Mutations in a nanobody designed against a Serratia ANR family regulator

The target was an ANR family transcriptional regulator from Serratia, or possibly one domain of it. The site addressed was a largely helical surface with adjoining loops, where hydrophobic side chains lay among acidic and basic ones. The binder was a nanobody (VHH) of 124 residues. None of these designs was made or assayed, and all structures and changes in affinity are computed predictions.

Target sequence: MSTLSDETPLDMSDALTPQARLRAVMQQAAQFERDGLFDDATLCWQRGAELSARENERHWCEARALLCQKRGLRGDDVYTR

Starting binder sequence: QVQLQESGGGLEQAGDSLRLSCAASGLTSSNYVIGWFRQAPGKEREFVAYIRLSSGSTYYTNSVKGRFTISRDNAKNTVYLQMNSLKPEDTAVYYCARILLPVPGVEVGDAAYWGQGTQVTVSS

In silico complex, binder last:
């Protein structure tokens, strides 16, 4: 794992590279998960799947989206607390 | 769920001003980013501006800087888009949405919880 890929600046330009945008999406989705915002996290992971150029990345994002969707349906979302 | 409803659209002449409102309900925290997009006839929906409700910080697309101002009234859970010096090219349906990914170069796919839209028409 390269530490440089984890530190790609989100604000380098208005035209983020596809990889930088995907990384930003995944970071935001994970933050929504940590905040208990599972409906929001679901939408972000689905966006990540849309942006993925590789099949393994897309499947990962889809799997995370499904897990977050189940959490939201169980009422774990902060909106239902 | 967050729900958003736009209002305030209408017919204006070039050079006129108009203020749009986006009423939000279902907010459970103060860390929301709400923004405006617009869709001109025959064109793709495009980002206009957003505001972070917690800090009031704003971001605008280049074509509206200096003419449009986005603001908030947290007591009313409402976001406003003040549109000054209107041009015919501002003619569009204006949508408010929650910005899930408030990064530079906001795209339609970065937003969710779309309102129904309000029509703005600017005649020359």
């Amino acid at each position: 794992m390269s530490t440089l890929s984890d530190e790609t600046p989100l604000d380098m330009s208005d035209a983020l590279t596809p990889q930088a945008r995907l990384r930003a999406v995944m970071q935001q989705a994970a933050q929504f998960e940590r905040d208990g915002l599972f409906d929001d996290a679901t939408l972000c992971w689905q966006r990540g799947a849309e942006l993925s150029a590789r099949e393994n990345e897309r499947h990962w994002c889809e799997a995370r989206a499904l897990l977050c969707q189940k959490r939201g349906l169980r009422g774990d979302d902060v909106y239902t607390r | 769920q967050v729900q958003l409803q736009e209002s305030g659209g209408g017919l204006e002449q070039a050079g006129d001003s108009l203020r749009l409102s986006c009423a939000a309900s279902g907010l459970t925290s103060s860390n929301y980013v709400i923004g405006w997009f617009r869709q001109a006839p025959g064109k793709e929906r495009e980002f206009v501006a957003y505001i972070r409700l917690s800090s009031g910080s704003t971001y605008y697309t280049n074509s509206v800087k200096g003419r449009f101002t986005i603001s908030r009234d947290n007591a009313k859970n409402t976001v406003y888009l003040q549109m000054n010096s209107l041009k015919p090219e501002d003619t569009a349906v204006y949508y408010c949405a929650r910005i899930l990914l408030p990064v530079p170069g906001v795209e339609v796919g970065d937003a969710a919880y779309w309102g129904q839209g309000t029509q703005v028409t600017v005649s020359s």

Residues are numbered sequentially along each chain, without an antibody numbering scheme. In the starting model, the binder's CDR3 lay across target L16, R21, A24, V25, F32, D40, L43 and R47, while its N-terminus and CDR1 reached target Y79. All mutations were in the binder, and target residues are identified as such. Each variant was built on and compared with the baseline, the best design up to that point.

1. G105P+E107D changed two CDR3 residues. The G105 backbone had hydrogen-bonded to target R21, and E107 had packed against that arginine and formed salt bridges with target R21 and R47. Predicted affinity decreased, and the starting design remained the baseline. P105 kept the backbone bond and V103 gained one to target R21, but D107 paired only with target R47, and Y32 lost its hydrogen bond to target Y79. The shorter acid may have been unable to span both arginines, although proline could also have strained the loop.

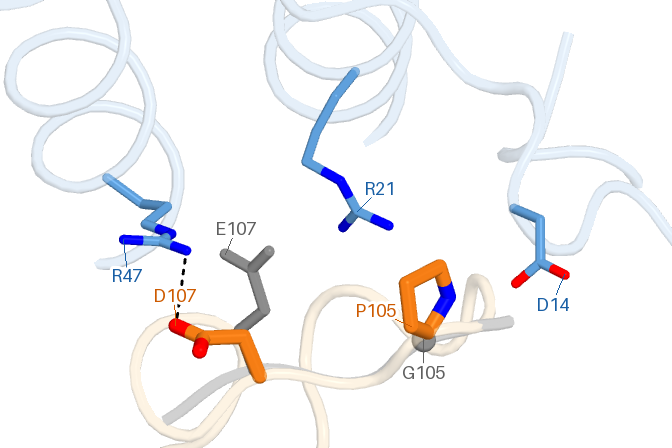
G105P+E107D near target D14, R21 and R47, with old side chains in gray, new ones in orange and target residues in blue. These views use one predicted model apiece and draw its polar contacts as dashes; some don't hold up in repeat predictions, and the text doesn't count them.

2. Y113S replaced a CDR3 tyrosine that had hydrogen-bonded to target D40 and rested against target L43. The mutation lowered predicted affinity and was dropped. S113 made no persistent contact, and the bond from Y32 to target Y79 was lost. Serine retained a hydroxyl, but presumably lacked both the reach to deliver it to the aspartate and the surface to cover the leucine.

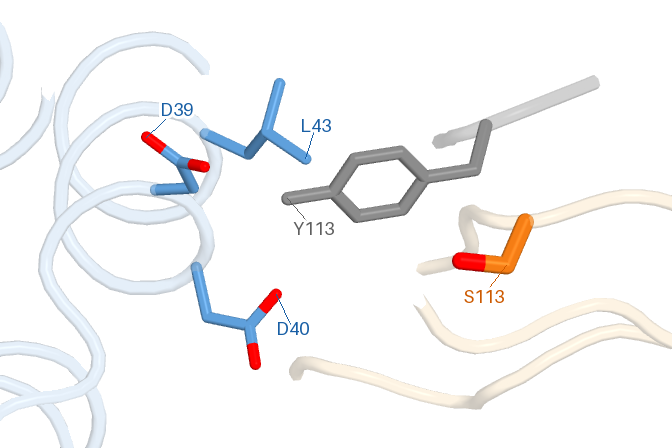
Y113S with target D39, D40 and L43.

3. L100I+L101Y+V103I+Y113F altered CDR3 throughout. L100 had packed against target F32, D40 and L43, L101 against target A24 and V25, and V103 against target L16, while Y113 had engaged target D40 and L43. Predicted affinity fell, so the baseline stood. I100 and F113 kept their hydrophobic partners but lost target D40, Y101 moved to target Q28, and I103 moved to target R21. New contacts formed with target M12 and Y79, though Y32 lost its bond to the latter. Removal of the Y113 hydroxyl and poorer shape matching were both plausible causes, and neither was isolated.

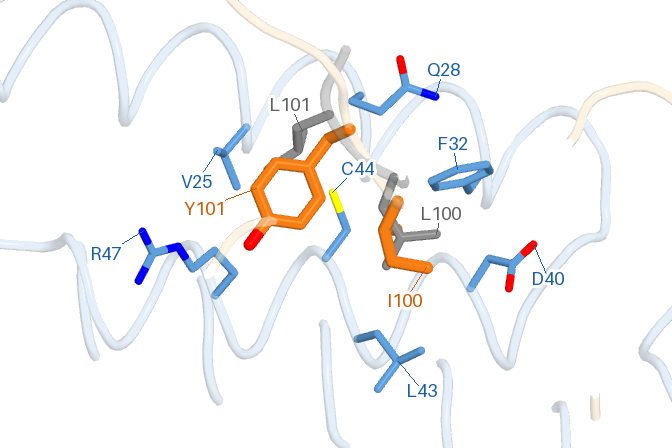
L100I+L101Y with target V25, Q28, F32, D40, L43, C44 and R47.

4. V103M exchanged the CDR3 valine that had packed against target L16. Predicted affinity increased, and this variant became the baseline. M103 retained target L16 and also reached target R21 and V25, while L101 gained packing against target R47. The longer, flexible side chain probably filled space between the target's loop and helix, including nonpolar surface along the arginine's stem.

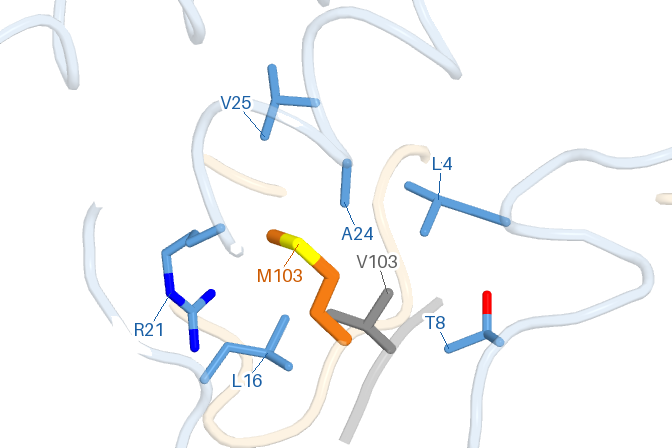
V103M with target L4, T8, L16, R21, A24 and V25.

5. L100D placed an acid in CDR3 where leucine had contacted target F32, D40, L43 and C44. Predicted affinity decreased sharply, and the variant was rejected. No reliable binding arrangement emerged, so new contacts could not be assigned. A carboxylate here would probably have had to shed water in a largely nonpolar patch while facing the like charge of target D40.

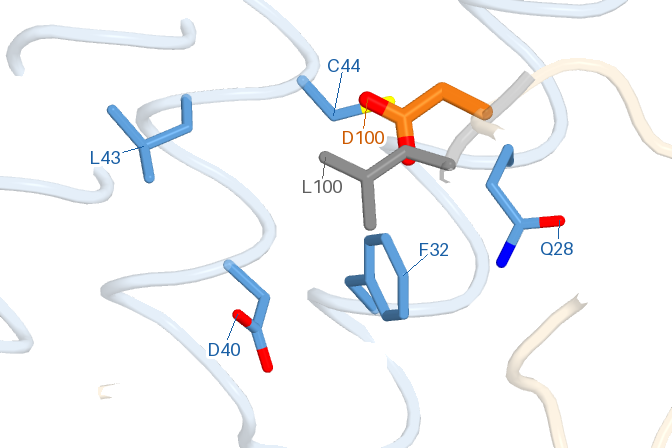
L100D with target Q28, F32, D40, L43 and C44.

6. Y50S+R98K+E107M+Y113E combined a CDR2 mutation with three in CDR3. Y50 had made no lasting contact, R98 and E107 had formed salt bridges with target D40 and R47, respectively, and Y113 had engaged target D40 and L43. A large decrease in predicted affinity left the baseline unchanged. The binder shifted, S50 remained out of contact, and K98 preserved the salt bridge. However, M107 only grazed target R47, and E113 sat close to target D40. A lost ion pair and new repulsion likely outweighed a hydrogen bond gained between Y32 and target D40.

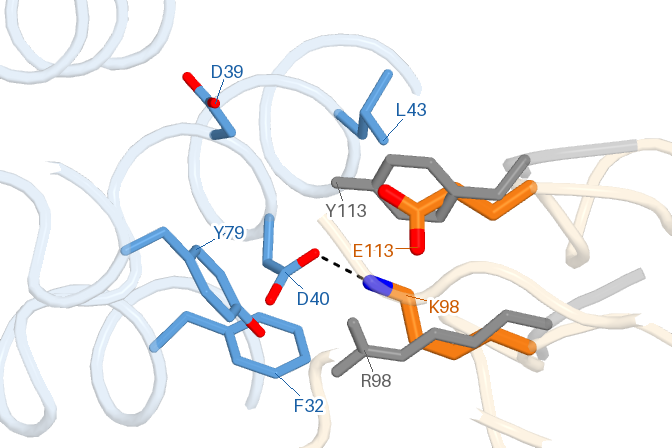
R98K+Y113E with target F32, D39, D40, L43 and Y79.

7. T28I+R52S+M103V+P104R spanned all three CDRs. T28 had packed against target Y79, R52 had brushed target D6 and T8, M103 had contacted target L16, R21 and V25, and the P104 backbone had bonded to target R21. Predicted affinity decreased, and the mutations were not kept. In a shifted complex, I28 and S52 had no stable partners, V103 contacted target M12 and L16, and R104 lay against target S13 and D14 without the backbone bond. L100 and L101 both left target C44. Reversing the favorable V103M probably contributed, as may the loss of proline's rigidity.

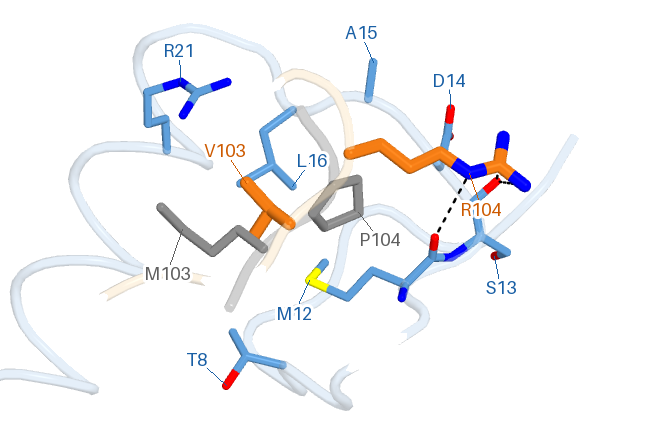
M103V+P104R with target T8, M12, S13, D14, A15, L16 and R21.

8. A112L enlarged a CDR3 alanine that had made only marginal contact with target L43. Predicted affinity was essentially unchanged, and the baseline was retained. L112 packed against target F32, L43 and C44, but the binder shifted, and L100 gave up target F32, D40 and L43 while gaining target R47. One leucine appeared to have taken the other's place, yielding little net benefit.

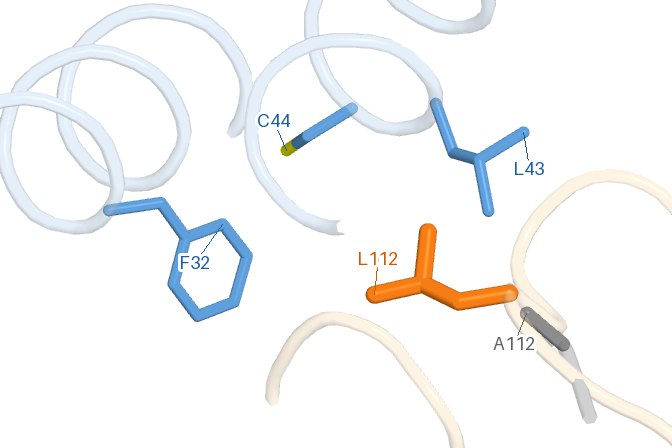
A112L with target F32, L43 and C44.

9. S30K+Y59R introduced basic residues into CDR1 and CDR2, at positions that had lacked any consistent target contact. Predicted affinity rose, and both mutations joined V103M in the baseline. Neither K30 nor R59 formed a stable contact, so the interface did not explain the gain. Longer-range attraction to acidic target residues was one possibility.

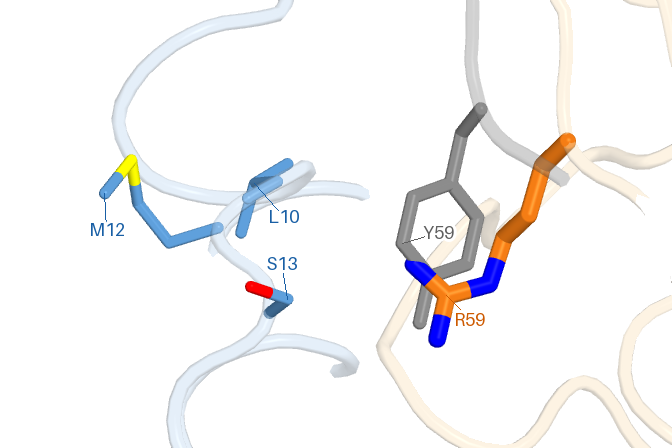
Y59R with target L10, M12 and S13.

10. T28K replaced the CDR1 threonine that had rested against target Y79. There was no appreciable change in predicted affinity, and the baseline kept its threonine. K28 formed salt bridges with target D39 and D77 and a backbone hydrogen bond to target T80. Exposed ion pairs compete with water, which may explain why these brought no advantage over the original packing.

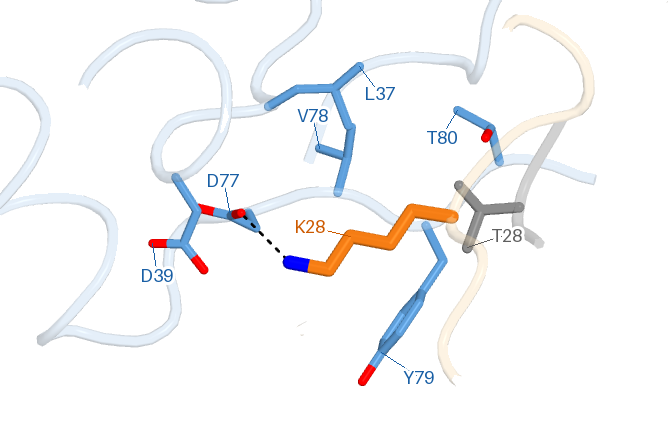
T28K with target L37, D39, D77, V78, Y79 and T80.

11. T28K+R98S changed the threonine beside target Y79 together with the arginine at the base of CDR3, which had paired with target D40. Predicted affinity dropped steeply, and the variant was discarded. The binder shifted, with K28 against target L37 and S98 out of contact. Y32 engaged target D40, but L100, M103 and P104 each lost packing. Because T28K alone had been neutral, R98S was the likely cause, through the missing charge or reduced support for CDR3.

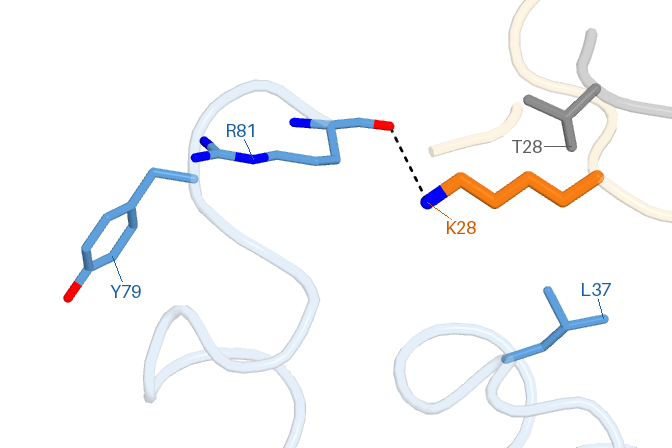
T28K with target L37, Y79 and R81.

12. T28K+Y32P+R52S+A112L touched every CDR. T28 had contacted target Y79 and A112 had skimmed target L43, whereas Y32 and R52 had no regular partners in this baseline. Predicted affinity increased, and all four mutations were carried forward. The binder shifted so that K28 packed against target L37 and L112 against target F32, L43 and C44, while P32 and S52 stayed out of contact. L100 traded target F32 and D40 for target V25 and R47, L101 gained target A24, and R98 lost its salt bridge. T28K and A112L had each been neutral alone, so the gain may have required the combination or an indirect effect of Y32P or R52S.

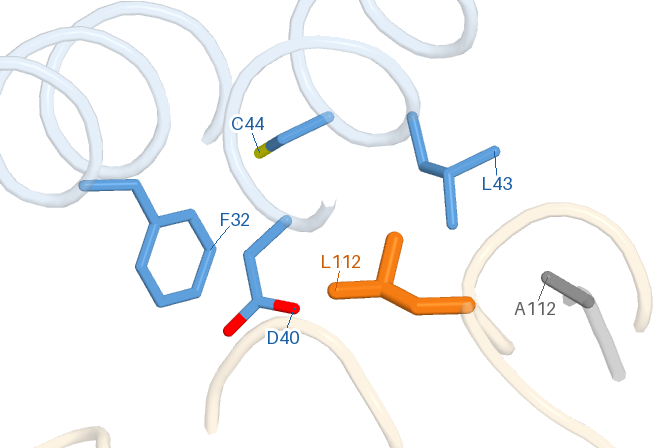
A112L with target F32, D40, L43 and C44.

13. M103I+L112A changed the CDR3 residues that had packed against target L16 and R21 and against target F32, L43 and C44, respectively. The result was a decrease in predicted affinity, and the baseline held. I103 kept methionine's partners, but A112 scarcely reached target L43. L100 returned to target F32 and left target V25 and R47. Salt bridges from K28 to target D77 and R98 to target D40 did not compensate. The contacts pointed to lost packing at position 112, although a cost from the branched isoleucine was not excluded.

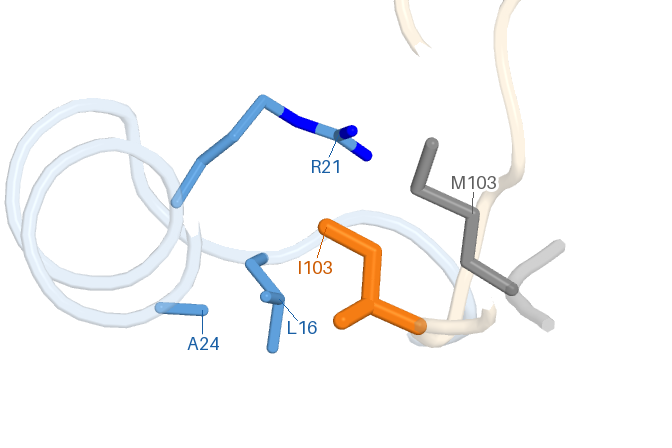
M103I with target L16, R21 and A24.

14. G109H+D110N altered adjacent CDR3 residues. The G109 backbone had hydrogen-bonded to target R47, and D110 had formed salt bridges with target R21 and R47. Predicted affinity decreased greatly, and the variant was set aside. The complex could not be modelled with confidence. Asparagine removed a charge that had complemented both arginines, and histidine may have crowded a turn suited to glycine, but their effects could not be separated.

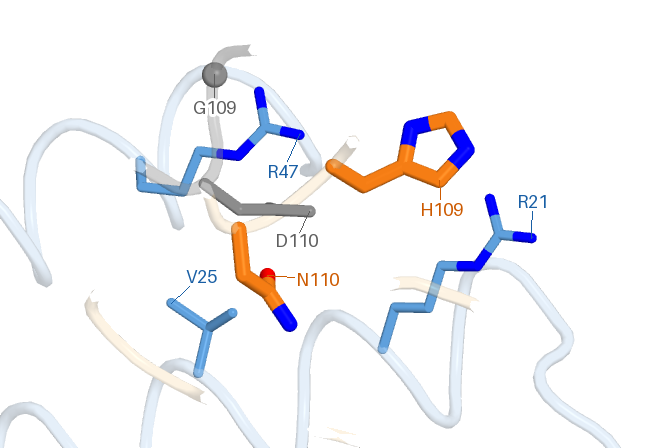
G109H+D110N with target R21, V25 and R47.

15. R59Y+L112I replaced a CDR2 arginine with no sustained contact and the CDR3 leucine that had covered target F32, L43 and C44. Predicted affinity declined, and neither mutation was adopted. Y59 remained out of contact, and I112 packed only against target L43. L100 lost target V25, while R98 regained its salt bridge with target D40. Branching nearer the backbone probably made isoleucine a poorer fit, though the loss of R59 may also have mattered.

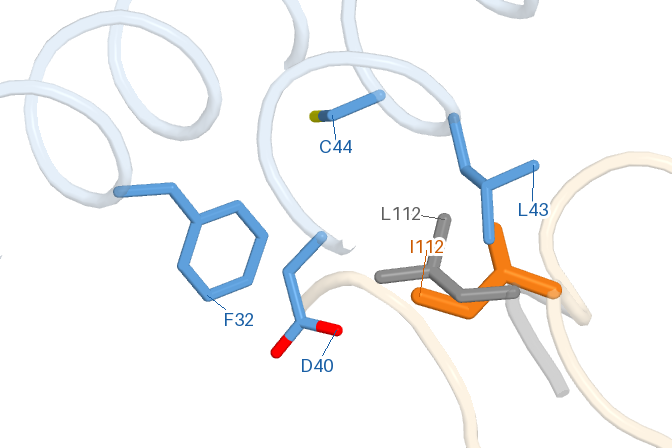
L112I with target F32, D40, L43 and C44.

16. K28T+K30S+M103I+L112A combined CDR1 and CDR3 mutations. K28 had packed against target L37, K30 had lightly touched target D35, M103 had contacted target L16 and R21, and L112 had covered target F32, L43 and C44. The decrease in predicted affinity was large, and the baseline was kept. T28 and A112 made only glancing contacts, S30 made no stable one, and I103 retained methionine's partners. L100 moved back to target F32 and D40, R98 paired with target D40, and L101 lost target A24. The loss exceeded that of variant 13, suggesting that one or both CDR1 lysines contributed, perhaps electrostatically.

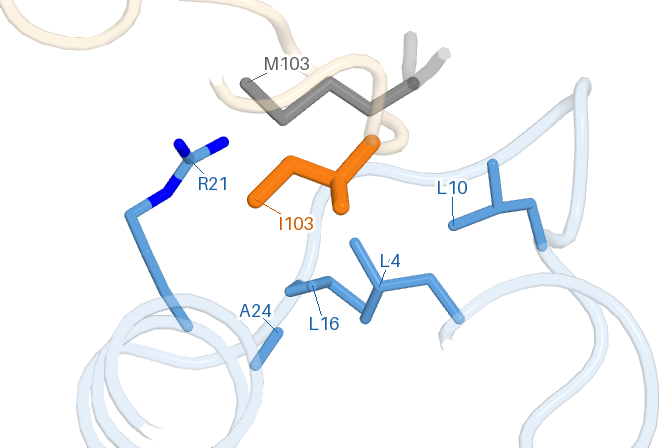
M103I with target L4, L10, L16, R21 and A24.

The best design overall was variant 12, carrying T28K+S30K+Y32P+R52S+Y59R+V103M+A112L relative to the start. Its predicted affinity was far higher than that of the starting design, and its interface was modelled with confidence.

Final binder sequence: QVQLQESGGGLEQAGDSLRLSCAASGLKSKNPVIGWFRQAPGKEREFVAYISLSSGSTRYTNSVKGRFTISRDNAKNTVYLQMNSLKPEDTAVYYCARILLPMPGVEVGDALYWGQGTQVTVSS

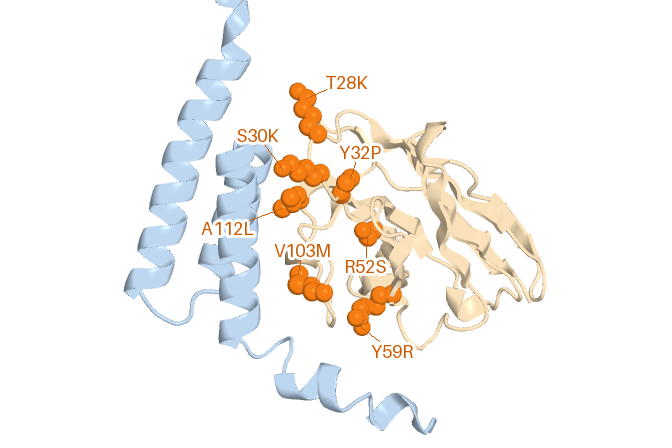
The whole final complex, with the target in pale blue, the binder in pale orange and side chains that differ from the start as orange spheres.

The predictions favored an interface carried by CDR3, with hydrophobic packing beside matched charges. Leucines at binder positions 100 and 101 covered target A24, V25, Q28, C44 and R47, and methionine at 103 suited target L16 and R21. Leucine at 112 covered target F32, L43 and C44, although it was favored only alongside other mutations. Target R21 and R47 were best met by the acids E107 and D110 and the backbones of P104, G105 and G109, while target D40 and L43 favored tyrosine at 113, with both its hydroxyl and its ring. Basic residues at 28, 30 and 59 were favored in combination, for less certain reasons, and R98 appeared worth keeping even without its salt bridge. The predictions argued against acids near target D40 at positions 100 and 113, serine at 98 or 113, and combinations that removed the acid at 107 or 110 or put alanine or isoleucine in place of L112.